A helical surface that mixes small alanines and greasy side chains with arginines and aspartates poses two problems at once. A binder has to cover the nonpolar parts closely while leaving each nearby charge with a partner or access to water. The site considered here, on the flagellar protein FliT from Alcaligenaceae, was of this kind, and the binder was a nanobody.

Target sequence: MNTSVLGHYETIARISHRMLDEAQAKRWDQVLSLGEQYRQAVEVLRNQGVLSDNDREARRALISGILDDDARIRALIFPELERLGTLIGDLRHQRNVLQSYCKQSGHP

Starting nanobody: QVQLQESGGGLVQAGGSLRLSCAGSGRSISDYVMAWFRQAPGKEREFVSSISRSGSRTVYRDSVKGRFTIARDNAANAVYLQMNSLKPEDTAVYYCAAISTSSDDFYWGQGTQVTVSS

Folding the sequences together gives this model.
Amino acid sequence: MNTSVLGHYETIARISHRMLDEAQAKRWDQVLSLGEQYRQAVEVLRNQGVLSDNDREARRALISGILDDDARIRALIFPELERLGTLIGDLRHQRNVLQSYCKQSGHP
Amino acid sequence: QVQLQESGGGLVQAGGSLRLSCAGSGRSISDYVMAWFRQAPGKEREFVSSISRSGSRTVYRDSVKGRFTIARDNAANAVYLQMNSLKPEDTAVYYCAAISTSSDDFYWGQGTQVTVSS
Repeated sequence: MNTSVLGHYETIARISHRMLDEAQAKRWDQVLSLGEQYRQAVEVLRNQGVLSDNDREARRALISGILDDDARIRALIFPELERLGTLIGDLRHQRNVLQSYCKQSGHP
Repeated sequence: QVQLQESGGGLVQAGGSLRLSCAGSGRSISDYVMAWFRQAPGKEREFVSSISRSGSRTVYRDSVKGRFTIARDNAANAVYLQMNSLKPEDTAVYYCAAISTSSDDFYWGQGTQVTVSS
């Protein structure tokens, strides 16, 4: 198992889970701080190498959970849009990056 | 585009229960995180509850936790909100939303009125 590459996806998933928890608790300063960590973690992925076939399904599961978290975070942010507008833009960008890896998941 | 239609609202006494339904059409709701919002007159729309695509994970607004239950039935293309121990402050128009995991888009229903009398 290439734990270095898969470990980055696990880190992103952990950050997104924390963002959801903090958003539920309305700790908006923490949500913004975690949003910066999320952006940085996704940027690291842009330079990662190719995963083995064994890791592709693990990556797919992690990305799927991250995308669910993203949508649920946006649901919580929606009433606070003016205050959190920068985070919404950042989440859109990171979602686009992650979606590109989903399209690659089944690549022969 | 997914289209959403809420039903099940009405007038109920405090302490009572209602079950809201949200029927999807045009597309399967299985691709969306589903959520309920509500809006009282003169107030901002507020989050009530959300449920992951598989139904395995839920989030609730603190003031409804323990009283409201969100559920989804992807085979029936529907999401539900069971509302127990209703209070006058729960009075609002309730909206169903489908939230894309692949875009910025929210898709909204028309809303259903819930009125809780004291």

All structures and effects on binding came from computational prediction, and none was measured. Residues are numbered sequentially along each chain, with no antibody numbering scheme.

In the starting model, the nanobody's CDR1 and CDR2 loops met the target around Asp68 and Arg72, while CDR3 and several framework aromatics covered the stretch from Ala71 to Pro79. Each candidate was made from the current lead, initially this starting design, and compared with it.

The first candidate carried I99P, and the predicted call was a large loss of binding. In CDR3, Ile99 had rested against the target's Ala71 and Ala75. With proline, no reliable complex could be modelled. Proline offers less reach and constrains the backbone, so it may have both uncovered the alanines and distorted the loop.

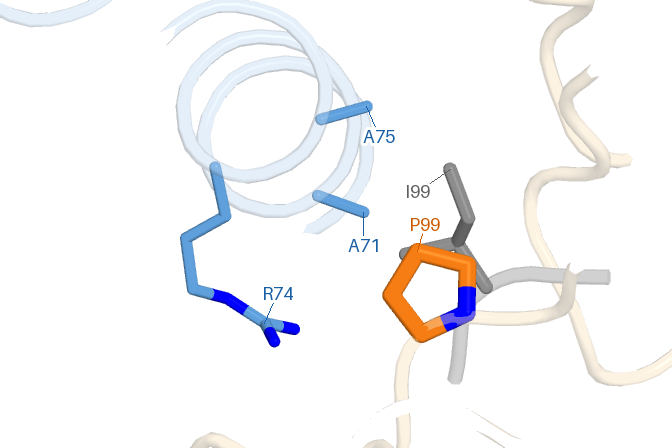
I99P near target Ala71, Arg74 and Ala75, with the old side chain in gray, the new one in orange and target residues in blue, as in all close-ups. These views use one predicted model apiece and draw its polar contacts as dashes; some don't hold up in repeat predictions, and the text doesn't count them.

The binder with D104G was expected to bind far less avidly than the current lead. Asp104 in CDR3 had formed salt bridges with the target's Arg92 and Arg95, whereas glycine only grazed Arg74. Other contacts went too, including backbone hydrogen bonds from binder Ser100 to Arg74 and binder Tyr60 to Gln24. Added loop flexibility may have mattered alongside the lost charge.

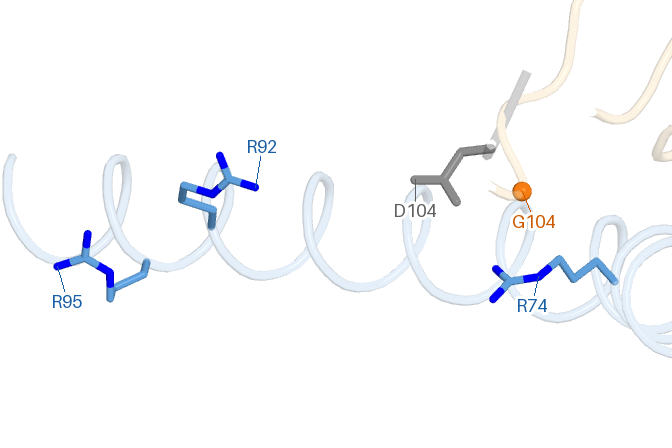
D104G with target Arg74, Arg92 and Arg95.

Following S50Y, predicted binding was sharply reduced. Ser50 in CDR2 had sat against the target's Arg72, and the tyrosine variant gave no trustworthy arrangement of the two proteins. The likely explanation was too little room for an aromatic ring where a serine had already been touching the target.

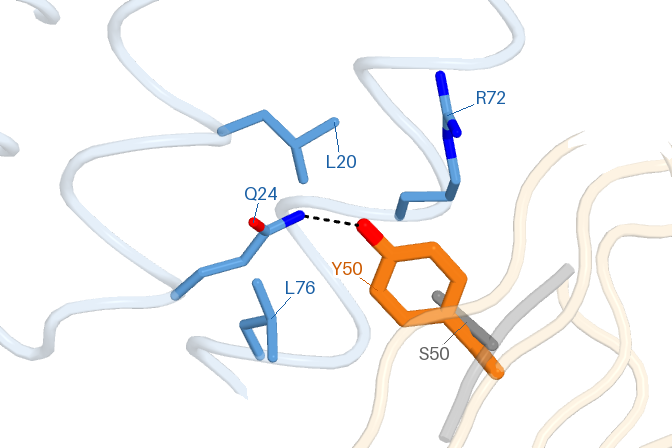
S50Y with target Leu20, Gln24, Arg72 and Leu76.

Judged against the current lead, the R53Q variant's modelled hold was looser. Arg53 in CDR2 had hydrogen-bonded to the target's Ser64 and formed a salt bridge with Asp68. Glutamine retained only the backbone hydrogen bond to Asp68. Although polar, it is shorter and neutral, which suggested that arginine's reach and charge were both useful.

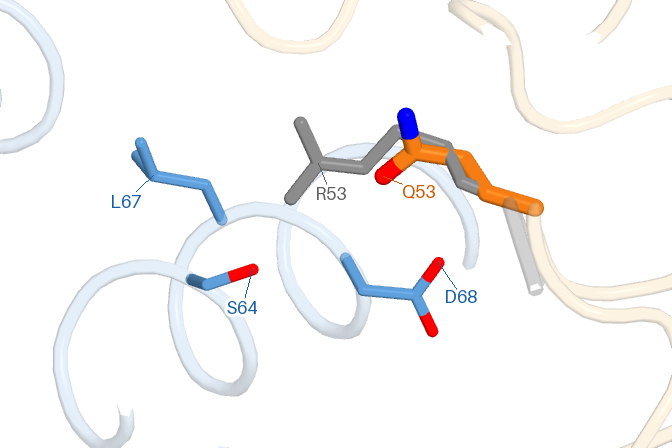
R53Q with target Ser64, Leu67 and Asp68.

With I99Y, the binder was predicted to bind much less tightly. Isoleucine's fit against target Ala71 and Ala75 gave way to a complex that could not be placed with confidence. Alanines let a partner come close to a helix, and a long, rigid tyrosine probably did not fit that narrow gap.

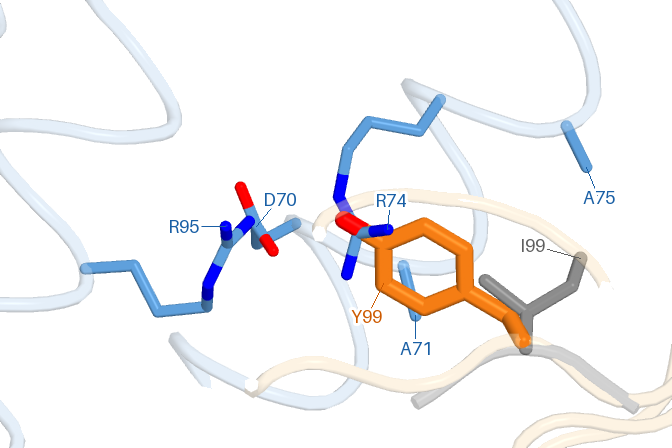
I99Y laid onto the earlier design's pose, with target Asp70, Ala71, Arg74, Ala75 and Arg95.

For S52H, the predicted call was reduced binding. Ser52 in CDR2 had only brushed the target's Asp68 and Arg72. Histidine pressed against Asp68 and hydrogen-bonded to it, but binder Arg53 and Tyr60 lost their backbone hydrogen bonds, and binder Phe37 left Pro79. The ring seemed to have won a local interaction by disturbing the wider fit.

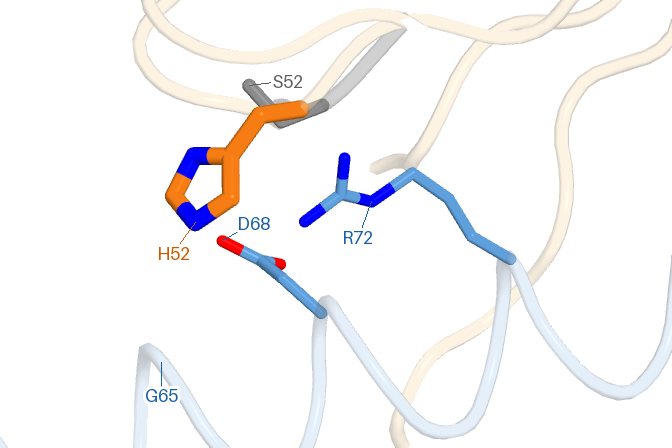
S52H with target Gly65, Asp68 and Arg72.

The binder with R57S was expected to bind more avidly, and it became the current lead. Arg57 in CDR2 had hydrogen-bonded to the target's His17 and paired with Asp69, but it had also placed a positive charge beside Arg72. Serine hydrogen-bonded to Arg72 instead, and framework Glu44 gained a salt bridge with target Arg83. Relieving the repulsion, together with these new contacts, apparently outweighed what was given up.

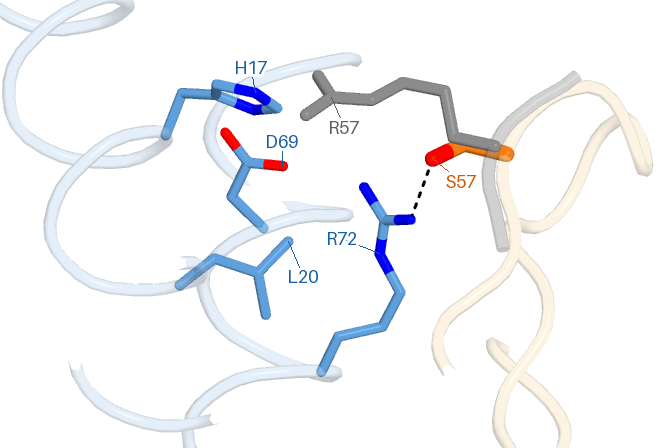
R57S with target His17, Leu20, Asp69 and Arg72.

Following V33I, computed binding fell steeply. Isoleucine touched the same target residues as Val33 in CDR1, namely Asp68, Ala71 and Arg72. Elsewhere, binder Ser50 lost Arg72 and Glu44 lost Arg83, while Asp104 regained a salt bridge with Arg92. The extra carbon may have shifted the binder, although the contacts did not readily explain so large a drop.

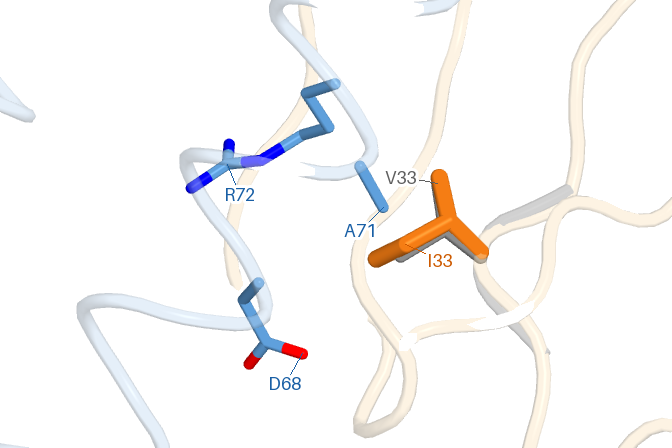
V33I with target Asp68, Ala71 and Arg72, the old binder laid onto the new pose.

Against the current lead, the I99G variant's predicted hold was far looser. Glycine removed the side chain that had covered target Ala71 and Ala75, and no dependable binding mode emerged. Taken with proline and tyrosine, this suggested that the position needed both the nonpolar bulk and the shape of isoleucine.

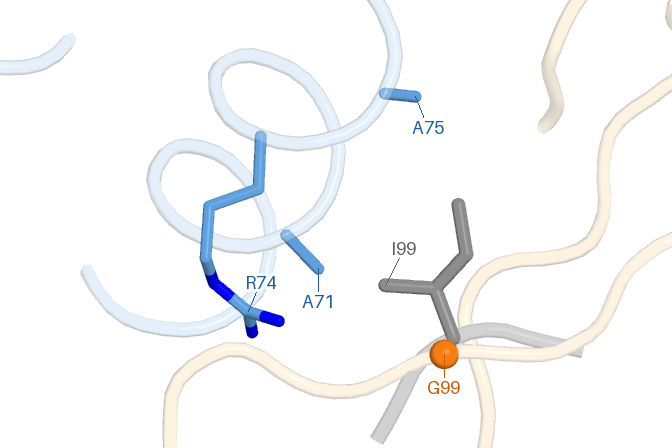
I99G laid onto the earlier design's pose, with target Ala71, Arg74 and Ala75.

With V59W, the binder was expected to bind much less tightly. Val59 in CDR2 had lain against the target's Leu20 and Gln24. Tryptophan kept Leu20 but traded Gln24 for Arg72, which in turn lost contact with binder Val33 and Ser50. The large ring plausibly disrupted the way those smaller residues enclosed the arginine.

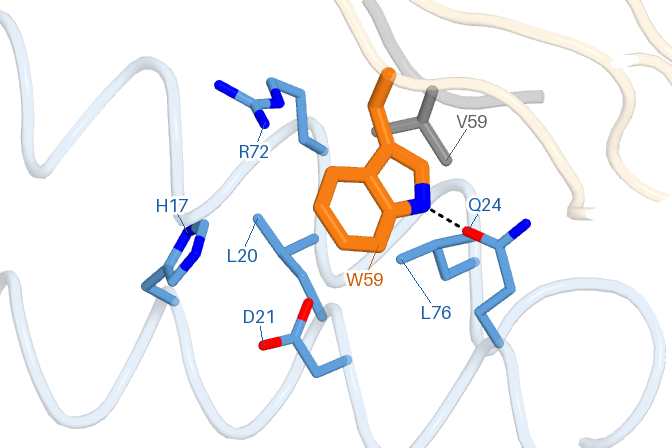
V59W with target His17, Leu20, Asp21, Gln24, Arg72 and Leu76.

The predicted call on V33A was weaker binding. Where valine had fitted snugly against target Asp68, Ala71 and Arg72, alanine scarcely reached them. Removing valine's methyl branches probably left a gap, though this cost less than enlarging the residue to isoleucine had.

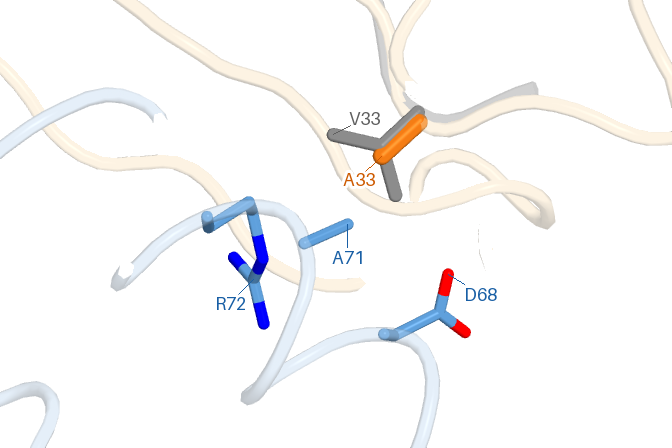
V33A with target Asp68, Ala71 and Arg72.

The binder with V33H was predicted to bind far less avidly than the current lead. No credible complex was found with histidine replacing the valine that had touched target Asp68, Ala71 and Arg72. A larger, polar ring presumably suited this confined spot poorly, consistent with a narrow size preference centered on valine.

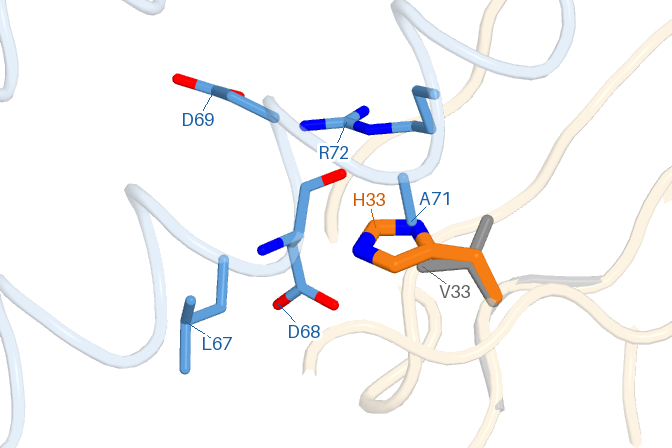
V33H laid onto the earlier design's pose, with target Leu67, Asp68, Asp69, Ala71 and Arg72.

Following S57Y, modelled binding was reduced. Tyrosine leaned on the target's Arg72 but did not keep serine's hydrogen bond to it. The salt bridge from binder Glu44 to Arg83 also disappeared, as did a backbone hydrogen bond from binder Ser103 to Arg74. Aromatic rings often pair well with arginine, but here a short hydroxyl side chain appeared to fit better.

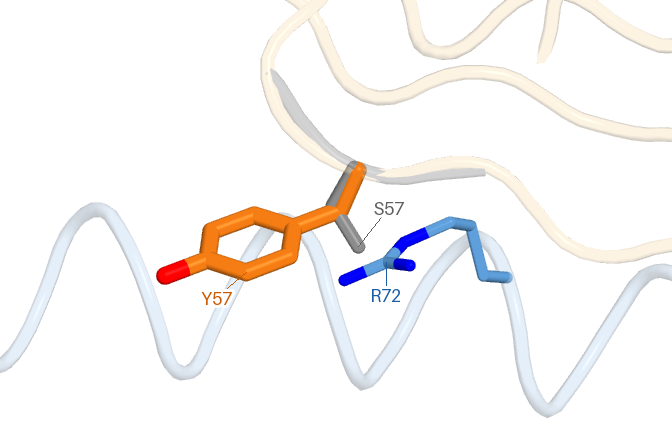
S57Y with target Arg72, the old binder laid onto the new pose.

The F106M variant's computed hold was about as firm as that of the current lead, which stayed in place. Phe106 in CDR3 had touched the target's Arg74, Ala75 and Phe78, while methionine kept only Phe78. A flexible nonpolar side chain against that ring seemed sufficient, so fewer contacts did not have to mean weaker predicted binding.

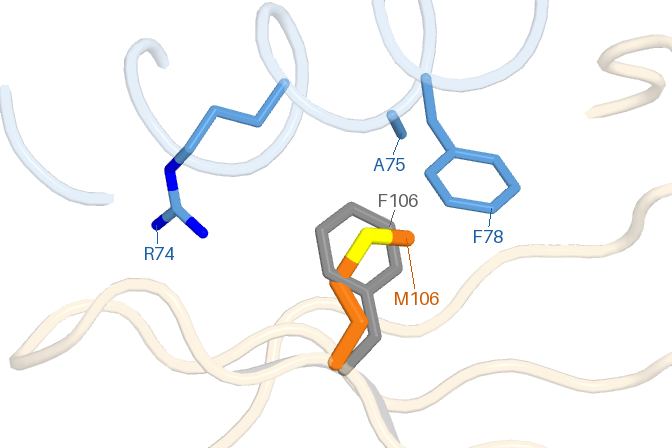
F106M with target Arg74, Ala75 and Phe78.

With F106E, the binder was expected to bind much less tightly, and its position on the target became uncertain. Glutamate might have looked like a partner for target Arg74, but the phenylalanine it replaced had also covered Ala75 and Phe78. Since methionine was tolerated, the likely problem was placing a charge against that nonpolar patch.

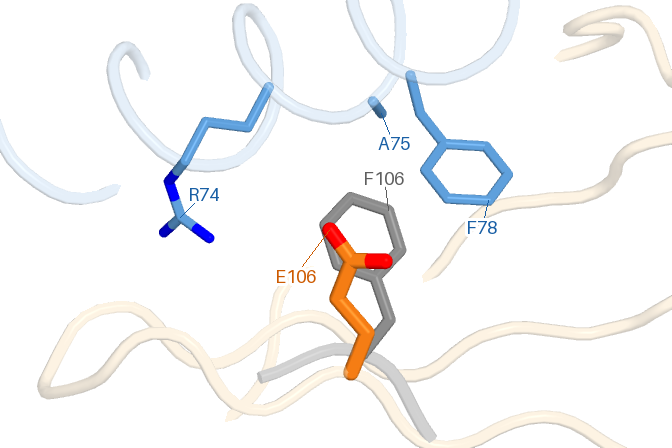
F106E laid onto the earlier design's pose, with target Arg74, Ala75 and Phe78.

For S52T, the predicted call was enhanced binding, and this candidate became the current lead, retaining R57S. Ser52 had by then been resting against target Asp68, and threonine contacted Arg72 as well. Binder Val59 also reached Arg72, while Arg53 lost some packing against Asp68 but kept its salt bridge. The added methyl group appeared to fill spare room without the disruption seen with histidine.

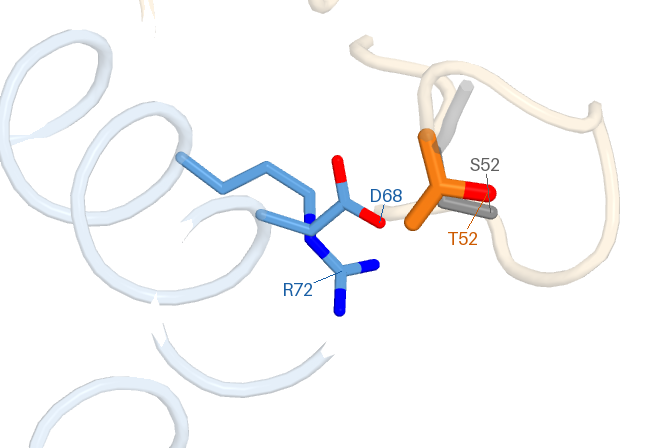
S52T with target Asp68 and Arg72.

The binder with T52D was expected to bind less avidly than the current lead. Aspartate still touched the target's Asp68, bringing like charges together, and it lost threonine's contact with Arg72. Binder Val59 also let go of Arg72, although Arg53 settled back against Asp68. Repulsion from the acid probably outweighed any attraction to the nearby arginine.

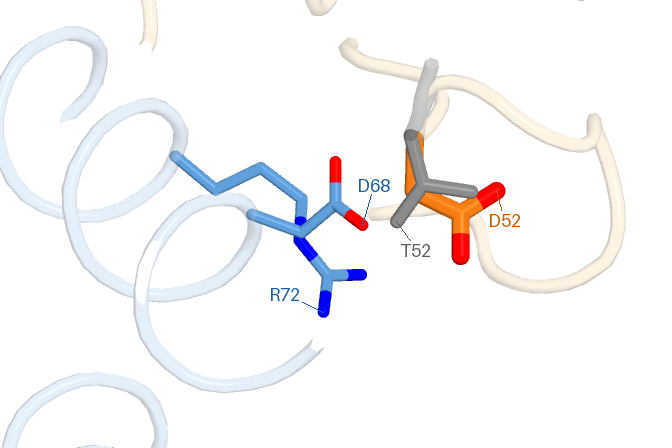
T52D with target Asp68 and Arg72.

Following S57L, predicted binding was greatly reduced. Leucine could not reproduce serine's hydrogen bond to target Arg72, and the variant yielded no convincing complex. Together with the arginine and tyrosine results, this pointed to a preference for a small, neutral, polar residue here.

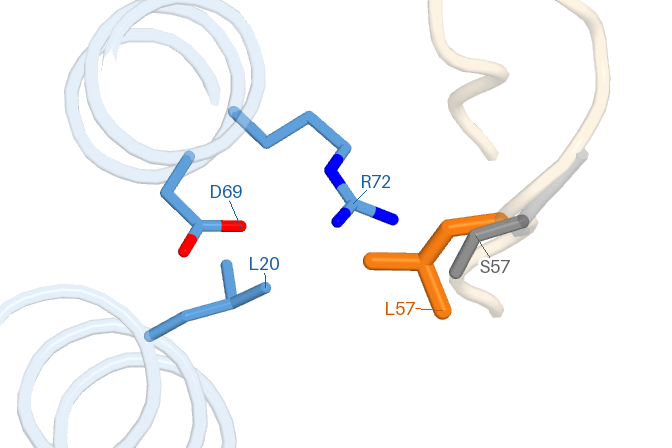
S57L laid onto the earlier design's pose, with target Leu20, Asp69 and Arg72.

The best design overall was S52T/R57S, with both mutations in CDR2. It was predicted to bind better than the starting nanobody, and its modelled interface was of moderate confidence.

Final nanobody: QVQLQESGGGLVQAGGSLRLSCAGSGRSISDYVMAWFRQAPGKEREFVSSITRSGSSTVYRDSVKGRFTIARDNAANAVYLQMNSLKPEDTAVYYCAAISTSSDDFYWGQGTQVTVSS

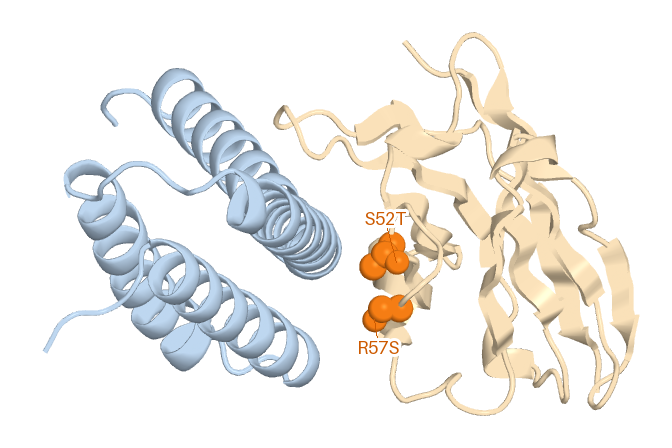
The whole final complex, with the target in pale blue, the binder in pale orange and the side chains that differ from the start as orange spheres.

Around the target's Asp68 and Arg72, the predictions favored compact, neutral binder residues: valine at 33 and 59, serine at 50, threonine at 52 and a hydrogen-bonding serine at 57. Binder Arg53 supplied the complementary charge for Asp68 and reached Ser64. Over the target's Ala71, Ala75 and Phe78, they favored nonpolar cover from isoleucine at 99 and phenylalanine or methionine at 106. Framework Phe37, Phe47 and Trp108 extended that cover but were never varied. Aspartate was preferred to glycine at 104, although its salt bridges were absent from the final model and its role remained uncertain.

The predictions argued against bulky side chains at 33, 50, 52, 57 and 59, against shrinking Val33 or Ile99, and against proline or tyrosine at 99. They also disfavored a positive charge beside the target's Arg72, a negative one beside Asp68, and an acid over the patch at Phe78. Above all, they favored side chains closely matched to the available space, with charge only where it met a partner and no like charge crowded it.